Interviewer: The surface this nanobody covers is a strand and its flanking helices on a response regulatory domain-containing protein from Actinomycetes.

The target sequence is: MTNVLVLGRERHLVDASIAIITENGFQAIGVTRDEEAFALLDTGQFAAVLVGSGVEFASRPPVKRHAAPHGTVVLEARRVPMQTVQEHVRDEIVPQLRQL

The starting nanobody is: QVQLVETGGGLVQPGGSLRLSCTASGFTISNYSTNWVRQAPGKGLEWLSGISGPINITYYADSVKGRFTISRDNAKNTLYLQMNSLQPDDTAVYFCAKNKGRSFTFGPVDSDDYYWGQGTQVTVSS

Co-folded model of the target and the binder:
Amino acid sequence: MTNVLVLGRERHLVDASIAIITENGFQAIGVTRDEEAFALLDTGQFAAVLVGSGVEFASRPPVKRHAAPHGTVVLEARRVPMQTVQEHVRDEIVPQLRQL
Amino acid sequence: QVQLVETGGGLVQPGGSLRLSCTASGFTISNYSTNWVRQAPGKGLEWLSGISGPINITYYADSVKGRFTISRDNAKNTLYLQMNSLQPDDTAVYFCAKNKGRSFTFGPVDSDDYYWGQGTQVTVSS
Repeated sequence: MTNVLVLGRERHLVDASIAIITENGFQAIGVTRDEEAFALLDTGQFAAVLVGSGVEFASRPPVKRHAAPHGTVVLEARRVPMQTVQEHVRDEIVPQLRQL
Repeated sequence: QVQLVETGGGLVQPGGSLRLSCTASGFTISNYSTNWVRQAPGKGLEWLSGISGPINITYYADSVKGRFTISRDNAKNTLYLQMNSLQPDDTAVYFCAKNKGRSFTFGPVDSDDYYWGQGTQVTVSS
């Protein structure tokens, strides 16, 4: 089972991302705080972590450090003009999840 | 309609055990994070434990780690809290709480983030 962790800062955007990922045949859970993401990544139960565009630059190296020992792929979302979060996840993120 | 109904509270002696149950309706318990939260007399809400939605990851507040165990039976749509080594300061109303979204947090409780049950009283006394 392919499990995806979503880390973002705004719950409604995290929830929207989870909905799209789930609709496309993956399992996902989401958190908004770095400490929560670290604890979950350390379980080794995730194939990927999606890092929302609102997550600060300083938070990204620690996420990568917690993901690396488990082979968890770090996917970094972007805010694309004229694209909703749902469209970005569907069009850009889900295809990458399918290649795992 | 989301409904959460807690049962299993009661009076227990110090060192004793209780198992609380929370029957959920209006949603599928395996798709959402669900939690146990308590409120001692005259105190605020204290988050105790949660189980993540589809991935079954469990978490505990330090105050209950090692004594309490969260679990669920997805076929019965029911969340459980096994409480062992109970002490008088565990006396509280215990609530089952469903996160409104699929995201969740461990720790500080904002009551607006959850749907709540009515609670069940646990009293630990000699």

How do they meet?

Designer: The binder's CDR2 loop lies over a hydrophobic patch formed by target I29, L40 and F46. CDR3 pairs with the strand at target G30 and reaches the charged R11, D15, R33 and E36. Every structure and binding effect described here is computed, not measured.

Numbering is sequential along each chain, with no antibody scheme; the binder residues we discuss are numbered above 50, the target's below. Each mutant is compared with the parent, the best design so far.

Interviewer: In CDR3, S103 hydrogen-bonds to target R11 and D15 and rests against V14 and G30. What does S103T do?

Designer: It is predicted to bind worse. Threonine keeps the bonds to D15 and touches R11, G30 and V31, but loses the R11 hydrogen bond and the V14 contact. Branching so near the backbone may fit awkwardly here.

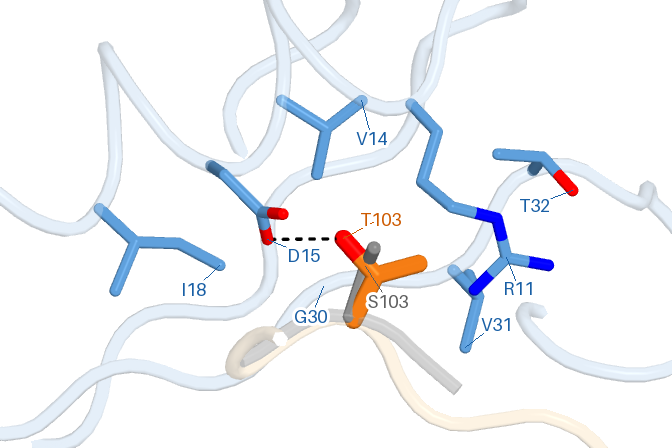
S103T near target R11, D15 and G30, with the old side chain gray, the new one orange and target residues blue. These views use one predicted model apiece and draw its polar contacts as dashes; the text follows the consensus of the predictions, so the two can differ.

Interviewer: R102 lies against target I18, and its backbone bonds to D15. What about R102Y?

Designer: The calculation favors it, so it becomes the parent. Tyrosine contacts both D15 and I18, keeps the backbone bond and adds another to target G30. The ring probably seats the loop against the helix and strand, outweighing the loss of S103's bonds to D15.

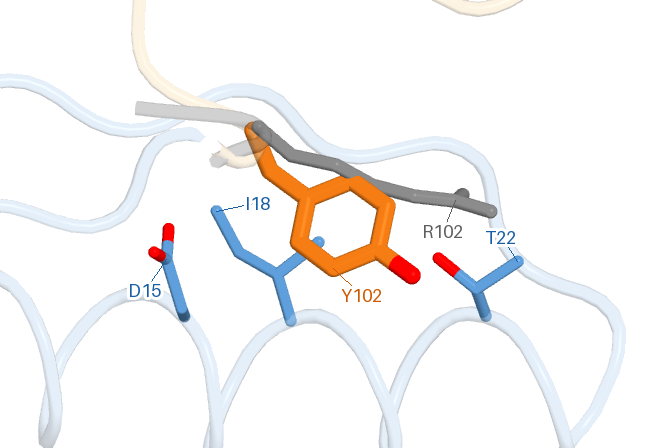
R102Y beside target D15, I18 and T22.

Interviewer: P108 only grazes target R33. How does P108W fare?

Designer: It is predicted to bind far worse. Tryptophan does lean on R33, but the backbone bonds from Y102 to target G30 and from F106 to R33 disappear. Proline may hold a loop shape that supports those bonds.

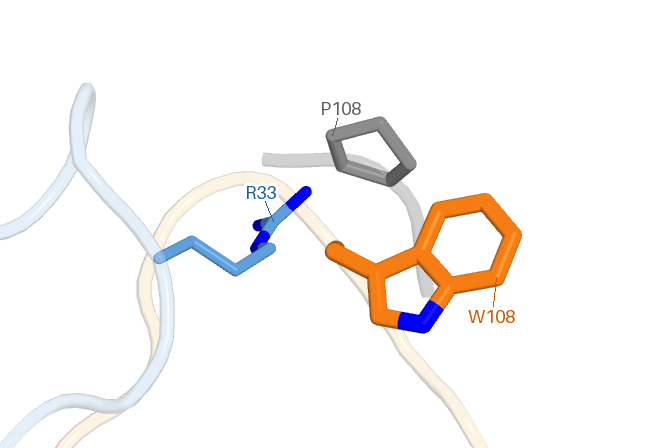
P108W beside target R33.

Interviewer: In CDR2, I57 nestles among target L40, Q45 and F46. What happens with I57T?

Designer: The calculation strongly disfavors it and finds no reliable placement for the binder, so there are no new contacts to describe. A smaller, polar side chain presumably covers this hydrophobic patch poorly.

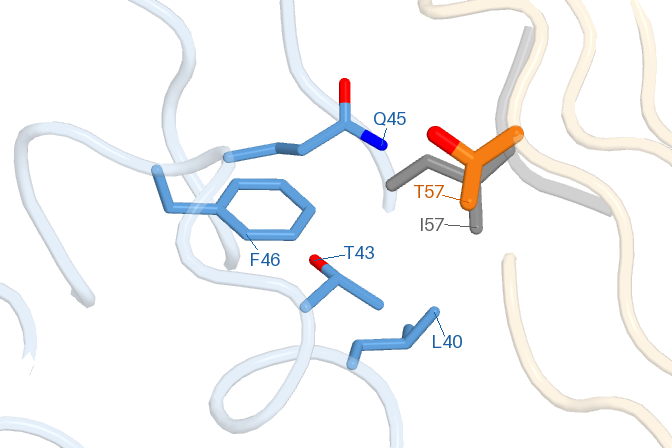
I57T laid onto the parent's pose, near target L40, Q45 and F46.

Interviewer: In the current parent, S103 only brushes target R11, D15 and G30. And S103Q?

Designer: This mutant is predicted to bind better and is carried forward. Glutamine lies along R11 and hydrogen-bonds to D15. Its length likely lets a neutral amide span a gap that serine no longer bridges.

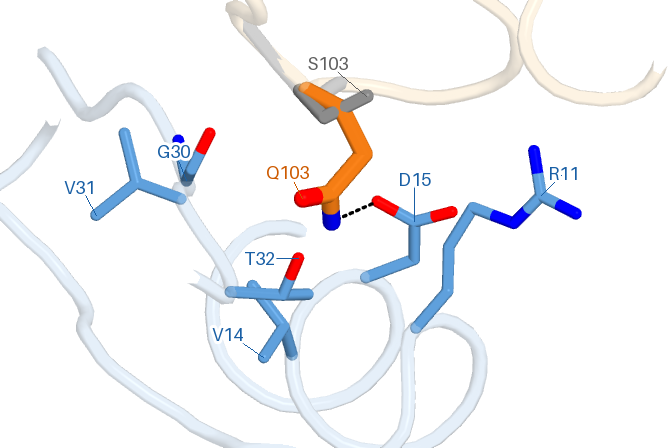
S103Q near target R11, V14 and D15.

Interviewer: G101 makes marginal contact with target D15. What does G101S bring?

Designer: Much worse predicted binding. Serine hardly engages D15 either, while Q103 loses its bond to D15 and F104 its contact with target I29. The loop may need a backbone conformation that glycine adopts most easily.

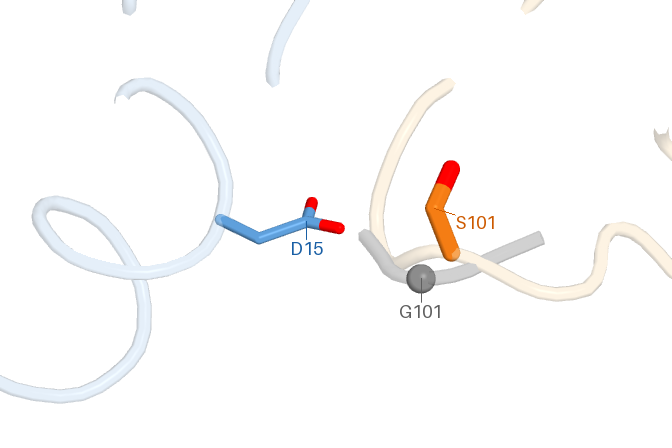
G101S beside target D15.

Interviewer: T105 now just skims target E36. How does T105R compare?

Designer: Predicted binding is essentially unchanged, and the parent stays. Arginine forms a salt bridge with E36 and a hydrogen bond to target T32, but sits against the positive R33, and F104 loses contact with I29. The gains and costs may cancel.

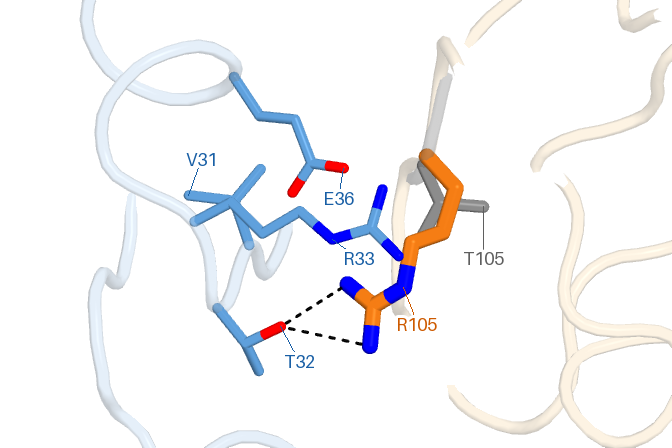
T105R near target T32, R33 and E36.

Interviewer: Back at G101, on the fringe of target D15, what about G101A?

Designer: It is heavily disfavored by the calculation. Alanine scarcely reaches D15, and the bonds from Y102 to target G30 and Q103 to D15 are lost. With serine also disfavored, even a small side chain seems to disturb the loop, whatever its polarity.

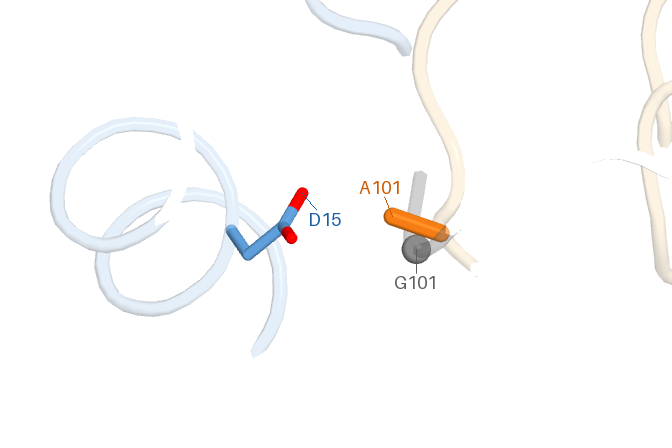
G101A beside target D15.

Interviewer: Q103 contacts target R11 and hydrogen-bonds to D15. What follows from Q103E?

Designer: The mutant is predicted to bind far worse. Glutamate gains a salt bridge with R11 but puts negative charge beside D15, and Y102 loses its backbone bond to G30. Between these opposite charges, an amide that can donate a hydrogen bond probably fits better than an acid.

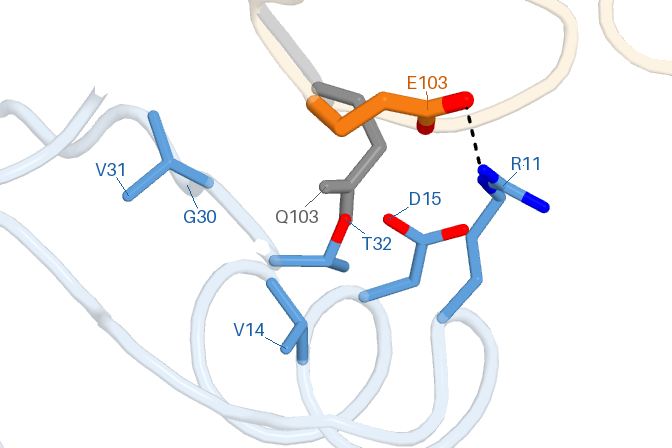
Q103E near target R11 and D15.

Interviewer: And T105S, where threonine has only that light contact with target E36?

Designer: That substitution is favored by the calculation and joins the parent. Serine touches E36 just as lightly, so the contacts don't explain the improvement.

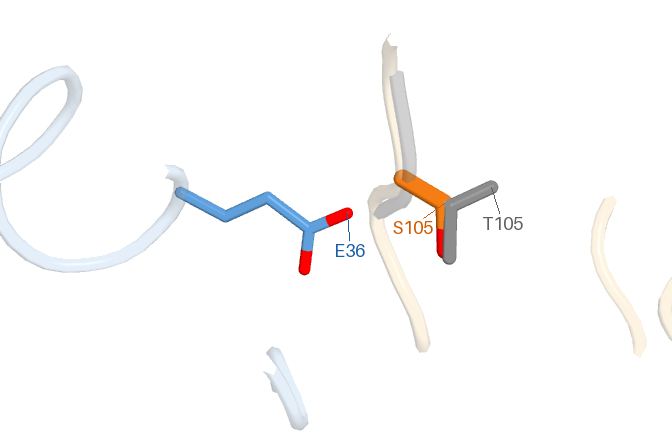
T105S beside target E36.

Interviewer: F106 rests on target E36, A39 and L40, with a backbone bond to E36. What does F106R do?

Designer: Predicted binding falls sharply. The backbone bonds to E36 and also R33, but the ring's packing is gone, no salt bridge forms, and F104 loses contact with L40. This helix face appears to want a hydrophobic partner despite its acidic residues.

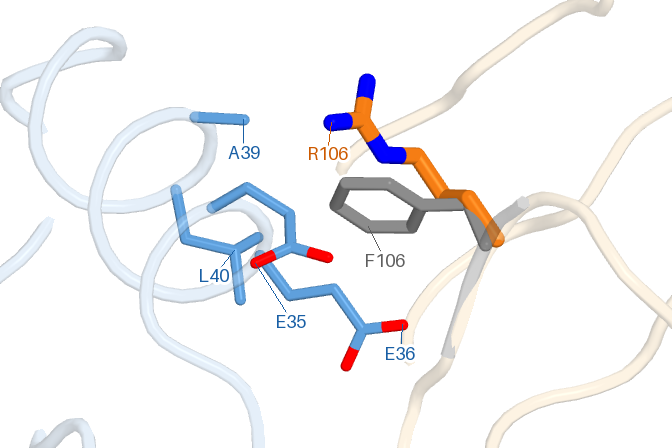
F106R near target E35, E36, A39 and L40.

Interviewer: F104 covers target I29 and L40 and pairs its backbone with G30. How about F104H?

Designer: The calculation disfavors it by a wide margin. Histidine preserves the backbone pairing but loses both hydrophobic contacts, and I55 and Y102 lose contacts along the target strand. Its ring is probably too small and polar for this patch.

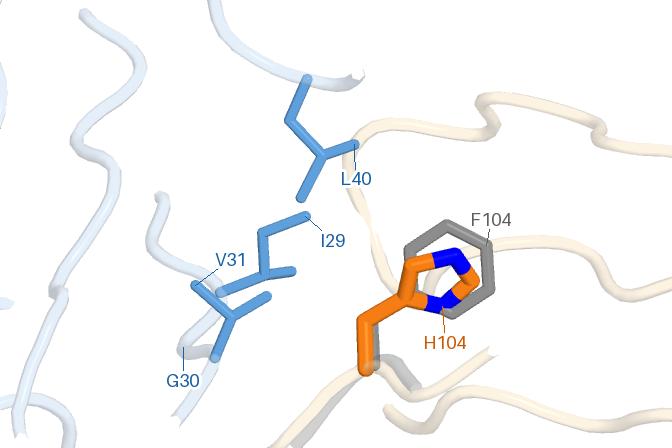
F104H near target I29, G30 and L40.

Interviewer: D112 has no lasting contact with the target. What comes of D112S?

Designer: It is predicted to bind about as well, and is not kept. Serine doesn't engage the target either, which likely explains why removing the charge matters so little.

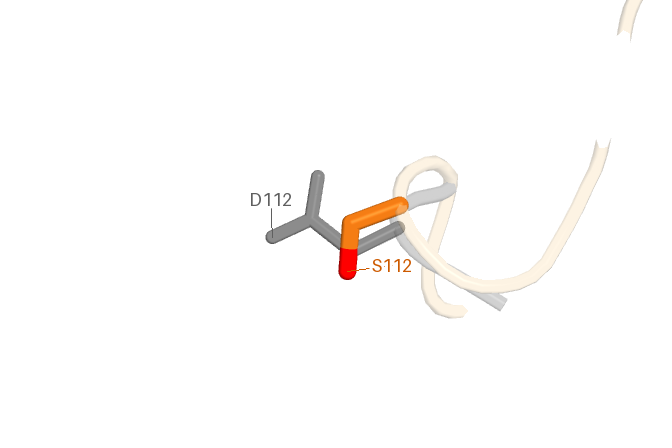
D112S, with no target residue close enough to draw.

Interviewer: Y102 now spreads over target D15, I18 and A19, with backbone bonds to D15 and G30. What about Y102N?

Designer: It is predicted to bind much worse. Asparagine retains both backbone bonds and the I18 contact but no longer packs against D15 or A19. That suggests the ring's broad coverage of the helix matters in itself.

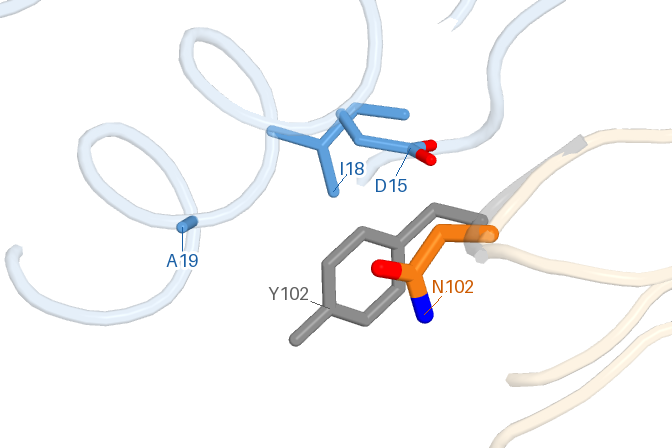
Y102N beside target D15, I18 and A19.

Interviewer: P54 sits against target Q27 and I29, and its backbone bonds to Q27. How does P54N turn out?

Designer: Strongly disfavored by the calculation. Asparagine keeps that bond and adds one to the backbone of target A28, but gives up the packing. The new bond apparently cannot replace proline's nonpolar surface, or perhaps its rigidity.

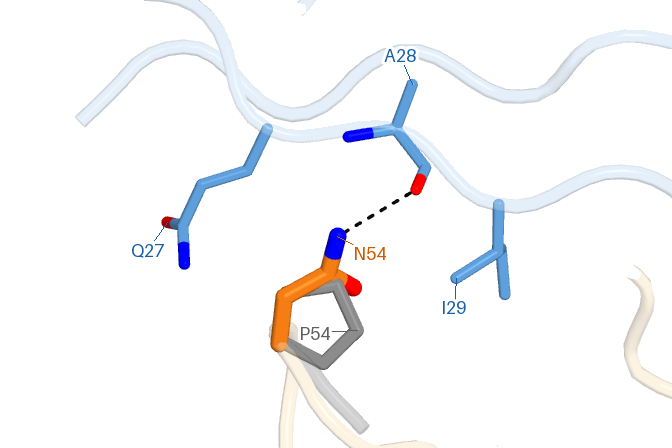
P54N beside target Q27, A28 and I29.

Interviewer: Nearby, S52 leans on target I29. What is the effect of S52A?

Designer: The mutant is predicted to bind better and becomes the parent. Alanine only grazes I29 and L40, and P54 loses its backbone bond to Q27, so the contacts offer no clear explanation. Removing a hydroxyl beside a hydrophobic patch may help.

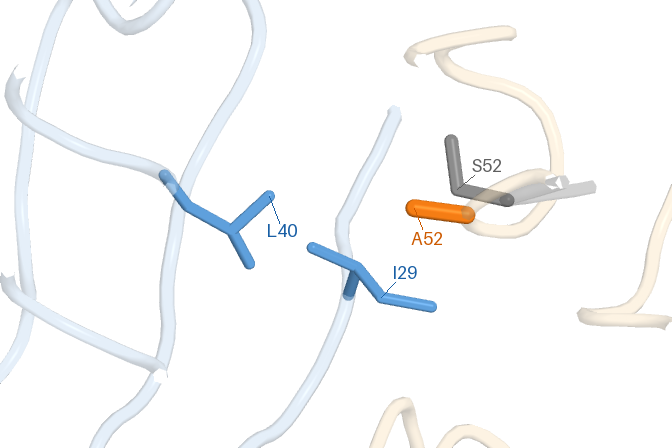
S52A near target I29 and L40.

Interviewer: G53 scarcely reaches target I29. What happens with G53L?

Designer: Far worse binding is predicted. Leucine gains no real hold on I29. Although Q103 picks up contacts, I55 loses target A28 and I29, and I57 loses L40. The added bulk may push CDR2 out of position.

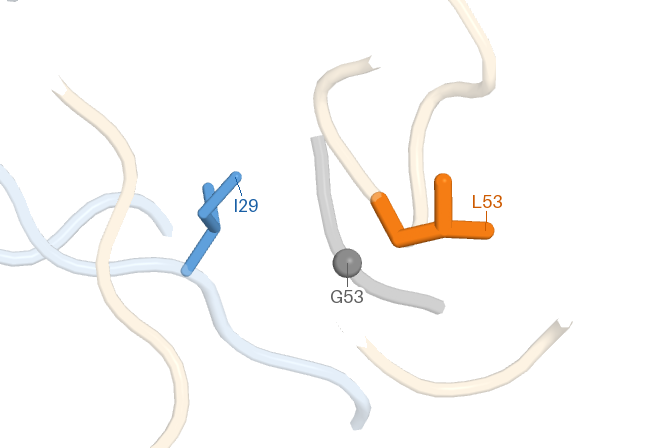
G53L beside target I29.

Interviewer: F106 now lies on target E35, E36 and A39, with backbone bonds to R33 and E36. And F106E?

Designer: The calculation weighs heavily against it. Of those contacts only the backbone bond to E36 survives, and F104 loses L40. Nearby acids may repel glutamate, but since arginine is also disfavored, losing the ring is the likelier common cause.

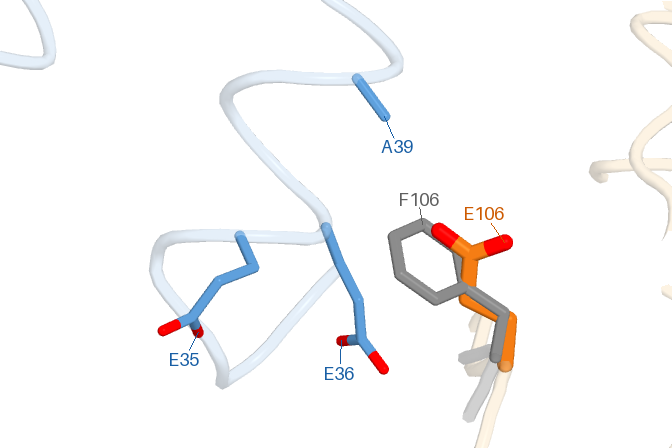
F106E near target E35, E36 and A39.

Interviewer: What about G53W, at the glycine that brushes target I29?

Designer: It is predicted to bind far worse. Tryptophan makes little contact with I29, and I55 loses target A28. That small change hardly explains the drop, but together with leucine it suggests the turn needs glycine's size or flexibility.

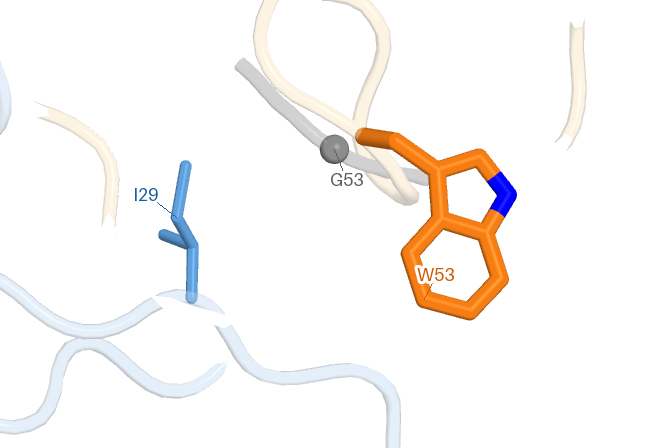
G53W beside target I29.

Interviewer: Which design comes out best overall?

Designer: The one carrying S52A, R102Y, S103Q and T105S. It is predicted to bind far better than the starting nanobody, with a confidently modelled interface.

Its sequence is: QVQLVETGGGLVQPGGSLRLSCTASGFTISNYSTNWVRQAPGKGLEWLSGIAGPINITYYADSVKGRFTISRDNAKNTLYLQMNSLQPDDTAVYFCAKNKGYQFSFGPVDSDDYYWGQGTQVTVSS

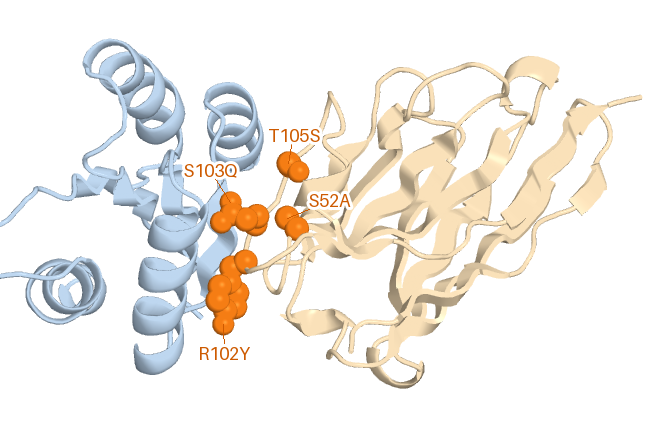
The final complex, with the target pale blue, the binder pale orange and side chains that differ from the start as orange spheres.

Interviewer: What does this target want from a binder?

Designer: The predictions favor hydrophobic coverage around backbone pairing with target G30. In CDR3, that means aromatic rings: Y102 over target D15, I18 and A19, F104 over I29 and L40, and F106 against E35, E36 and A39. In CDR2, it means nonpolar side chains, with P54 on target Q27 and I57 against L40 and F46. I55 also covers target I29 and F46, and D113 forms a salt bridge with target R11, though neither is tested by substitution.

Between target R11 and D15, the favored residue at binder position 103 is glutamine, long, polar and neutral. Small residues do best at the margins, alanine at 52 and serine at 105.

The predictions also favor keeping G53, G101 and P108, probably for loop shape. They argue against placing an acid beside target D15, and against trading hydrophobic packing for polar or charged groups, even where a new hydrogen bond appears.